# Designing a minibinder against a Reichenbachiella DUF2867 protein

The surface in question was a mostly helical face of a DUF2867 domain-containing protein from Reichenbachiella, with aromatic and aliphatic side chains interspersed with lysines. The binder was a helical miniprotein of 94 residues.

Target sequence: MNPSLDRIDYSDTFRITNHFDSLSTIAKAIFGSGPKWVILLFKLRNQIVSFFGLKTAKAPNLTQELKVGSSIGLFKVFSLSNHQIILGEDDSHLNFRVLITNQNTSSQNISVTTQVEINNFFGKIYFTFIRPIHPLIVKALLKNIDK

Starting binder sequence: DEERREKVRRALAALRLYGNRFFERLDALVEDEEVREYIERFRRGGEEMVAEIEARIAAGAVDEELLRMIEFFAEFFENYQPTSEDIRELREAV

The predicted pose of the binder on its target:
Amino acid sequence: MNPSLDRIDYSDTFRITNHFDSLSTIAKAIFGSGPKWVILLFKLRNQIVSFFGLKTAKAPNLTQELKVGSSIGLFKVFSLSNHQIILGEDDSHLNFRVLITNQNTSSQNISVTTQVEINNFFGKIYFTFIRPIHPLIVKALLKNIDK
Amino acid sequence: DEERREKVRRALAALRLYGNRFFERLDALVEDEEVREYIERFRRGGEEMVAEIEARIAAGAVDEELLRMIEFFAEFFENYQPTSEDIRELREAV
């Protein structure tokens, strides 16, 4: 599993303040649930993968402790350290990574960076559709952990 | 082949029709100007998507994969019915 993308076609970063939760707890909170409309967008991506006969990544949903290779929902853990967790997924349409980093600052100490590598025309079309609302997606996922 | 080009033309027309209806439904549900601004961004994303498809057609890259992709998005817009709950969830994210 490679935590780094070969090419970054899109990137953004959001910051929150949270001095009380571990990075593992933050990752579970971000990716363990979400609003109905965010879940629908993930289902849309997965239906595109399935519809064109491409393999979907199958990940165990049983995580008692996060480690490299574990999954949270549809996302795999690519890298895990005391100051950074990298989650993501690879498929034939696009690869993405979400980097959750403790910056060790007094405020806005948790950075959440999304990186996307587009692999084909379908990935480009899907991401072109999603890109204008991607900030809302991230804000919705971060809502309950910005303390 | 000409049969495939005709199917793509019809599928693109359906995508435009159902896309317009989808966004008309969203507009009808939205009263908040901040949410309306995000809906307009979403509409522009859909317009950019159609422009990318049209560019691929103009380049002569009309294949079965393109047809299936257009039909998939057309079906998404035809079948998804935005609700007041969807608007409320968007407003909370803003």
């Amino acid at each position: 599993m490679n935590p780094s993308l070969d090419r970054i076609d899109y990137s953004d970063t959001f910051r929150i303040t949270n001095h009380f939760d571990s990075l593992s707890t933050i990752a579970k909170a971000i990716f363990g649930s979400g609003p109905k409309w965010v879940i629908l967008l993930f289902k849309l991506r997965n239906q595109i993968v399935s519809f064109f006969g491409l393999k979907t990544a199958k990940a165990p949903n049983l995580t008692q402790e996060l480690k490299v290779g574990s999954s949270i929902g549809l996302f795999k853990v690519f890298s895990l350290s005391n100051h950074q967790i990298i989650l993501g997924e690879d498929d034939s349409h696009l690869n993405f990574r979400v980097l959750i980093t403790n910056q060790n600052t007094s405020s806005q100490n948790i950075s959440v960076t999304t990186q996307v590598e587009i692999n084909n025309f379908f990935g480009k079309i899907y991401f072109t559709f999603i890109r204008p609302i991607h900030p809302l997606i991230v804000k919705a996922l971060l809502k309950n952990i910005d303390k | 082949d000409e049969e495939r080009r005709e199917k793509v033309r019809r599928a693109l027309a359906a995508l435009r029709l159902y896309g317009n209806r989808f966004f008309e439904r969203l507009d009808a549900l939205v009263e908040d100007e901040e949410v309306r601004e995000y809906i307009e961004r979403f509409r522009r994303g859909g317009e950019e998507m159609v422009a990318e498809i049209e560019a691929r057609i103009a380049a002569g890259a009309v294949d079965e994969e393109l047809l299936r992709m257009i039909e998939f998005f057309a079906e998404f817009f035809e079948n998804y019915q935005p609700t007041s709950e969807d608007i409320r969830e968007l407003r909370e994210a803003v």

All structures and binding outcomes here were computed, with none measured in the lab. Each mutant carried one substitution and was compared with the working design, meaning the best sequence up to that point.

## Helix 3 and the supporting helices

The E65→G mutant, modelled in complex with the target, was seemingly a much stronger binder. The starting design had no reliable docked position, whereas this one settled with G65, in helix 3, just grazing the target's F51, F52 and F122. Glycine contributes almost no surface, so the likely benefit was the removal of a bulky, charged group that would have crowded those rings. This became the working design.

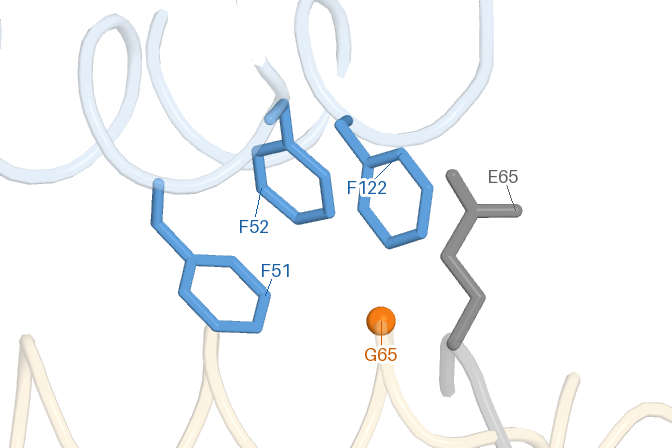
E65→G beside target F51, F52 and F122, with the old side chain gray, the new one orange and target residues blue. The close-ups each come from a single predicted structure, whose polar contacts are dashed; the text counts only contacts that most of the models share.

With L66→N, next door in helix 3, binding was likely to be far poorer. Both side chains only brushed target F121 and F122, but other binder residues rearranged: M69 lost target I48, F72 lost F51 and F73 lost L44. New contacts, including binder I53 with target I125, did not compensate. Asparagine is polar and a poor helix former, so it may have unsettled helix 3. Leucine stayed.

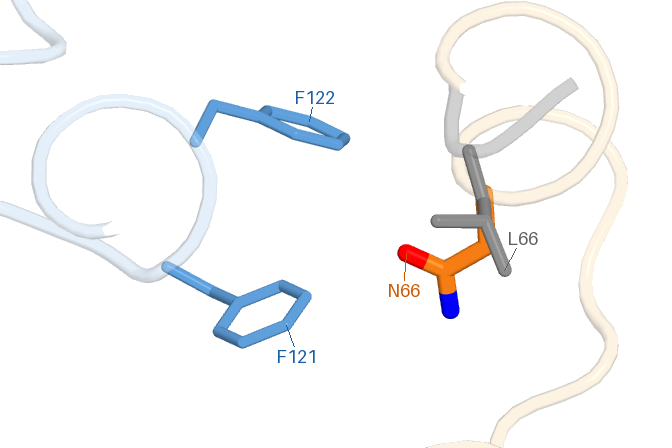
L66→N with target F121 and F122.

Here was the takeaway for V8→A in helix 1: predicted binding deteriorated sharply. Neither residue made lasting contact with the target. Even so, binder F72 came away from target F51 and binder F76 from L41, while binder I53 and E89 picked up target I125 and W37. The effect was presumably indirect, perhaps through looser packing within the binder, and valine was kept.

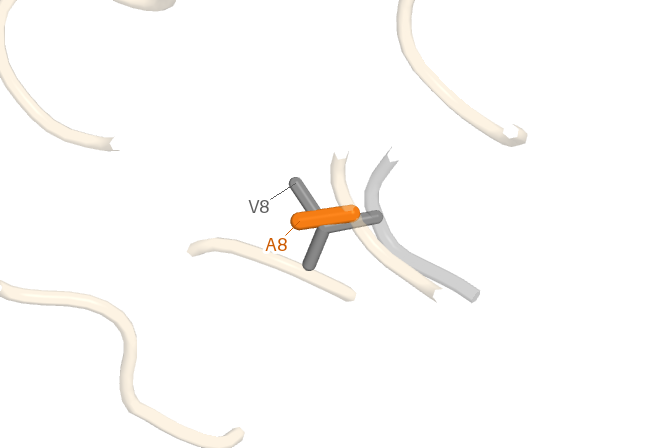
V8→A, with no target residue near enough to be drawn.

In the model, the R41→E mutant looked like a much weaker binder. This helix 2 position only skimmed target P132 with either side chain, yet binder M69, F72 and F73 lost their respective contacts with target I48, F51 and L44. M69 found F121 instead, and F72 found L44. The local contacts did not explain this, though reversing a charge could have disturbed the binder's own electrostatics. The substitution was dropped.

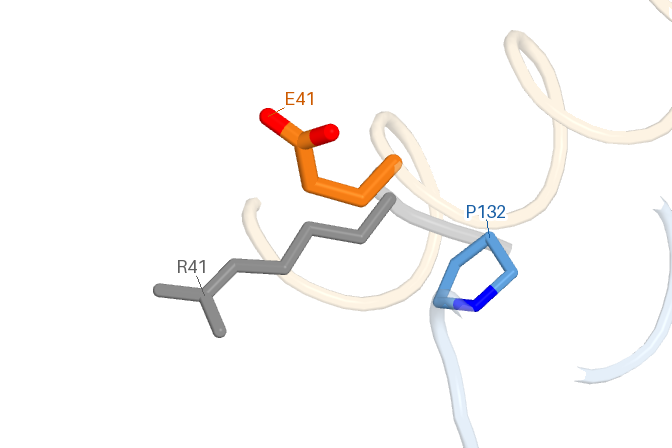
R41→E next to target P132.

Once F76→H was made in helix 3, binding was expected to be far poorer. The phenylalanine had nestled among target L40, L41, L44 and F129, and with histidine the complex could no longer be placed reliably. Histidine keeps a flat ring, but its nitrogens need hydrogen-bond partners, which such a greasy site would struggle to supply. F76 remained.

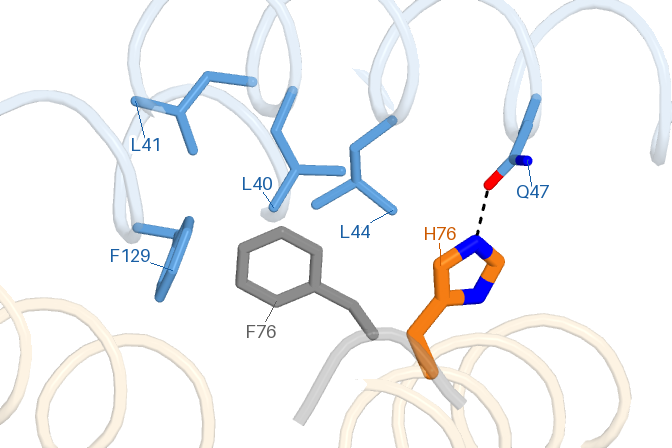
F76→H among target L40, L41, L44, Q47 and F129.

The takeaway for M69→S, also in helix 3, was that modelled binding deteriorated. Methionine had reached target I48, F52, F122 and I125, while serine met only F121 and the whole binder shifted. Binder Y38 traded its hydrogen bond to target K139 for one to the L136 backbone, binder R41 bonded to the P132 backbone, and binder F73 lost I48. Serine was probably too short and polar to fill the space between the target's helices, and methionine was retained.

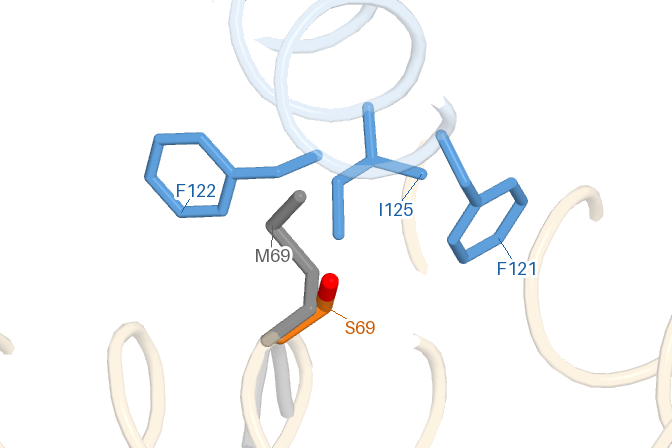
M69→S with target F121, F122 and I125, the old binder superimposed on the new pose.

## The rim around target F121 and F51

The E52→L mutant, modelled with the target, appeared to be a stronger binder. In helix 2, the glutamate had formed a salt bridge with target K124 and rested against I125. Leucine gave up those interactions and lay against F121, K124 and T128. An exposed salt bridge often earns little because water competes for both charges, and covering an aromatic ring and the hydrocarbon stem of a lysine plausibly earned more. L52 joined G65 in the working design.

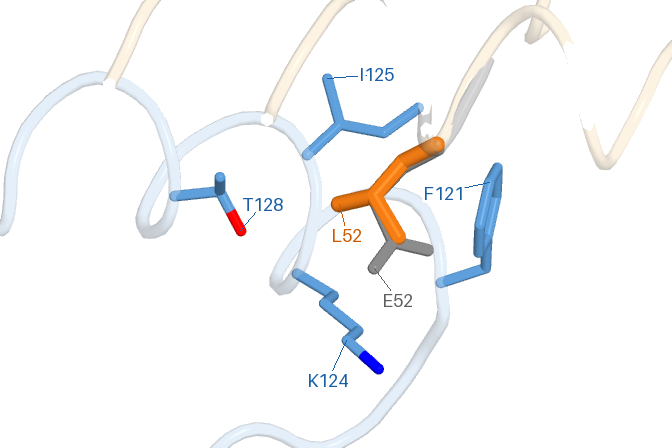
E52→L with target F121, K124, I125 and T128.

With R68→H in helix 3, predicted binding was comparable. Arginine had leaned on target F51, and histidine did the same. Both have flat, polar groups that can lie against an aromatic ring, which may explain why they were interchangeable. With no clear gain, the working design kept arginine.

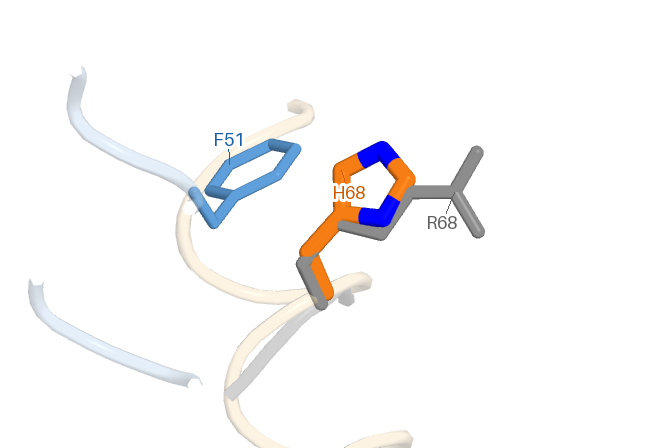
R68→H against target F51.

For R56→G in helix 2, the upshot was a steep fall in predicted binding. Arginine had lain against target F121, which glycine hardly reached, and a new contact between binder I53 and target I125 did not make up for it. The substitution likely both uncovered the ring and made the helix floppier. Glycine's benefit at position 65 did not transfer here, and R56 stayed.

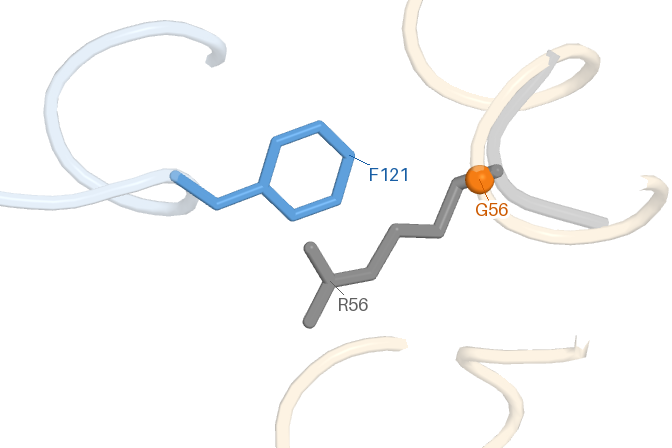
R56→G beside target F121.

Modelled in the complex, the R68→I mutant was seemingly a far weaker binder. Where arginine had covered target F51, isoleucine left the binder without a dependable pose. Since histidine had been tolerated, length alone was an unlikely explanation. This edge position may instead need a flat or polar group, and isoleucine was discarded.

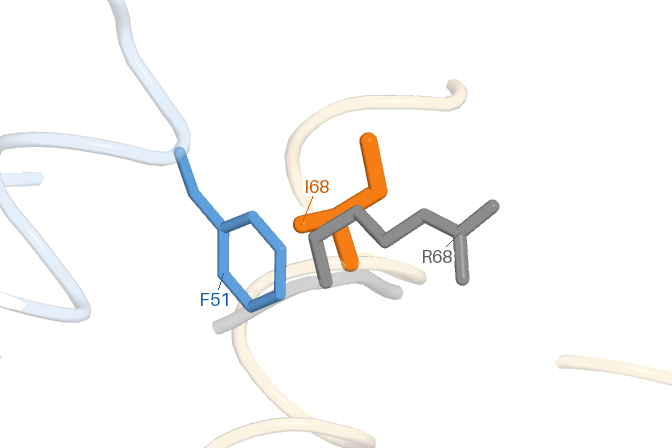
R68→I near target F51.

## Helix 4 and the target's W37 region

If L90→Y was made in helix 4, binding was likely to be about the same. Leucine had touched both target W37 and L136, whereas tyrosine touched only W37. A larger ring against the tryptophan may have offset the lost contact, but it brought no net benefit, so leucine was kept.

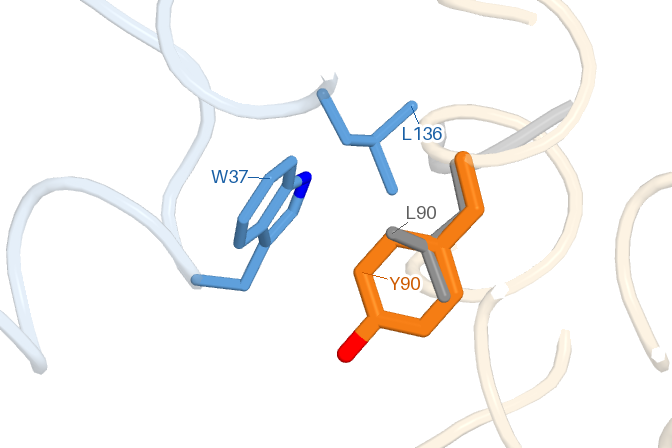
L90→Y with target W37 and L136.

The takeaway for E89→N, its neighbour in helix 4: computed binding deteriorated badly. Glutamate had sat against target P35, which the shorter asparagine only grazed. Farther off, binder M69 lost target I48 and gained F121, and binder L52 gained I125. Losing a negative charge near target K36 and K143 might have mattered, although no salt bridge had been seen, and weaker helix formation was another possibility. E89 stayed.

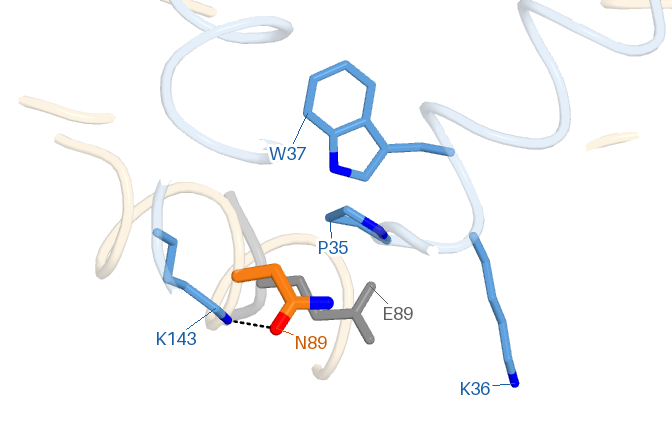
E89→N with target P35, K36, W37 and K143.

## Around the hydrophobic face and its edges

The L66→N mutant, this time modelled with L52 present, again seemed a weaker binder, though the drop was less severe. Leucine had lightly touched target F121, F122 and I125, and asparagine kept only the phenylalanines within reach. Binder M69 once more exchanged target I48 for F121, while binder L52 and I53 gained I125. The repeat suggested that L66 helped position helix 3 despite its faint direct contact, and it was retained.

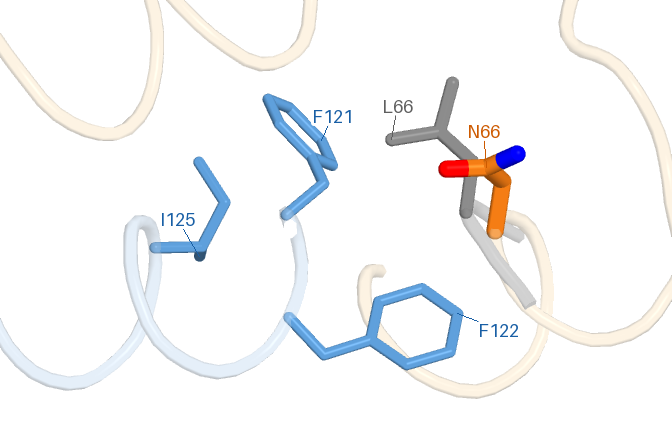
L66→N with target F121, F122 and I125.

With F72→L in helix 3, binding was expected to be comparable. Phenylalanine had contacted target Q47, I48 and F51, and leucine held Q47 and I48 while letting go of F51. A medium-sized hydrophobic side chain apparently sufficed, so losing F51 was unlikely to be the whole reason earlier mutants had suffered. The working design kept F72.

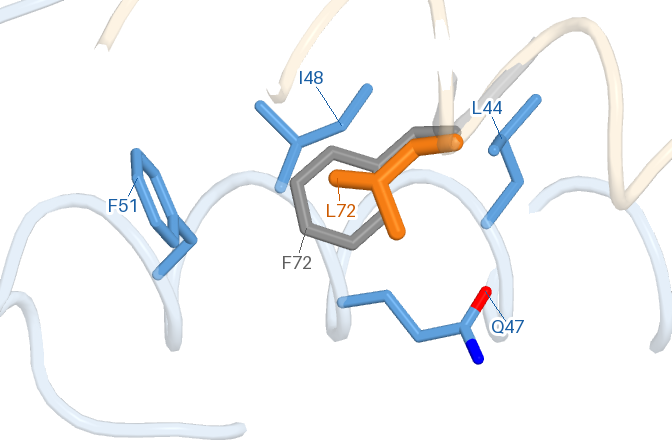
F72→L with target L44, Q47, I48 and F51.

Here was the verdict on V94→L, in the loop at the binder's C terminus: predicted binding held steady. Valine had only brushed target L136, and the longer leucine made proper contact. Chain ends tend to be mobile, which may be why the extra packing counted for little. It was not carried forward.

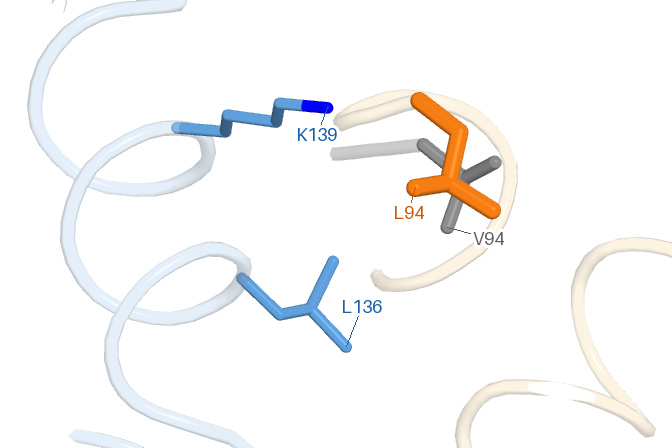
V94→L near target L136 and K139.

The R68→L mutant, as modelled, looked like a far weaker binder. Arginine's contact with target F51 gave way to a complex with no trustworthy pose, as with isoleucine. Leucine suits helices well, so isoleucine's branching near the backbone could not account for both results. A need for a flat, polar side chain fitted every variant tried here, and R68 remained.

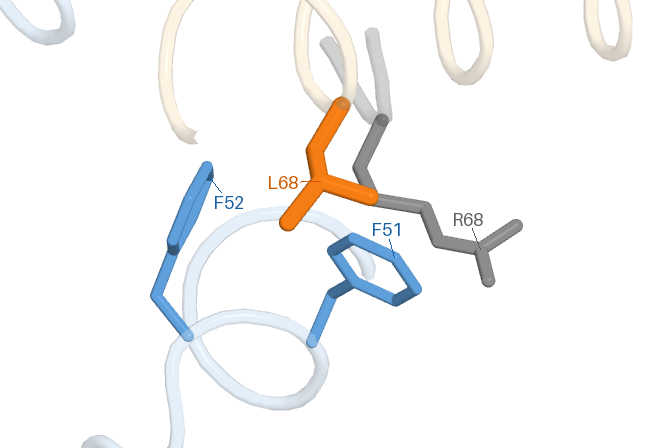
R68→L near target F51 and F52.

If E48→Q was made in helix 2, binding was likely to be little changed. Glutamate had been at the fringe of target T128 and R131, and glutamine stayed just within reach of T128. The charge apparently contributed little despite the nearby arginine, and the substitution was not adopted.

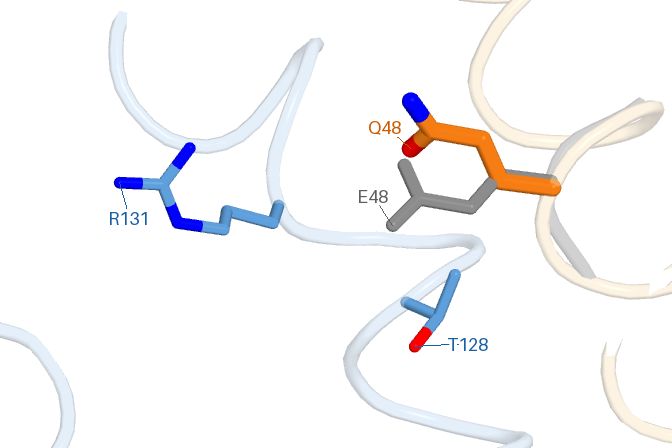
E48→Q with target T128 and R131.

## What this target wants from a binder

The best design overall combined E65→G and E52→L. It had a confidently modelled interface and was predicted to bind far better than the start.

Final binder sequence: DEERREKVRRALAALRLYGNRFFERLDALVEDEEVREYIERFRRGGEEMVALIEARIAAGAVDEGLLRMIEFFAEFFENYQPTSEDIRELREAV

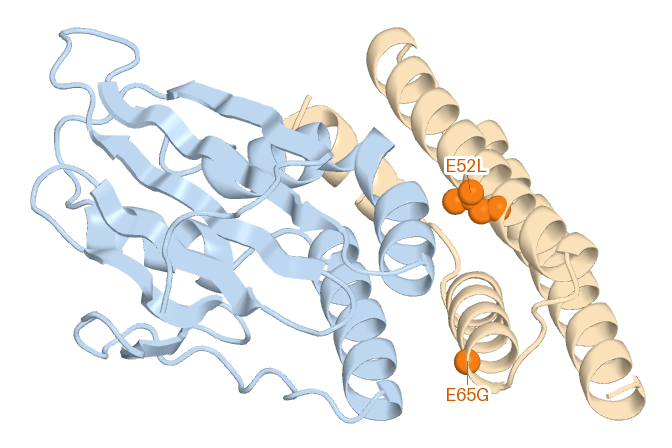
The final complex, with the target pale blue, the binder pale orange and side chains that differ from the start as orange spheres.

The predictions favored a hydrophobic core built on binder helix 3. M69 reached target I48, F52, F122 and I125, F73 spanned L44, I48, I125, Y126 and F129, and F76 covered L40, L41, L44 and F129. Polar replacements at 69 and 76 lowered predicted binding, while 72 accepted phenylalanine or leucine. Binder F42, M49 and F77 also gathered around target F129, and Y80 met L40, although these, like F73, were never varied.

At the rim, the models favored glycine over glutamate at binder position 65, leucine over glutamate at 52, arginine over glycine at 56, and arginine or histidine at 68. Toward the other end, binder E89 against target P35 was worth keeping, and 90 took leucine or tyrosine against W37. Binder Y38 hydrogen-bonded to target K139, while binder E92 and A93 met K143 and A140, all untested. The substitutions at 48 and 94 made little difference.

The predictions argued against a polar residue in the greasy centre, leucine or isoleucine at 68, and treating a residue as free to change because it scarcely met the target. Binder V8, R41 and L66 had little or no direct contact, yet replacing each was predicted to weaken binding.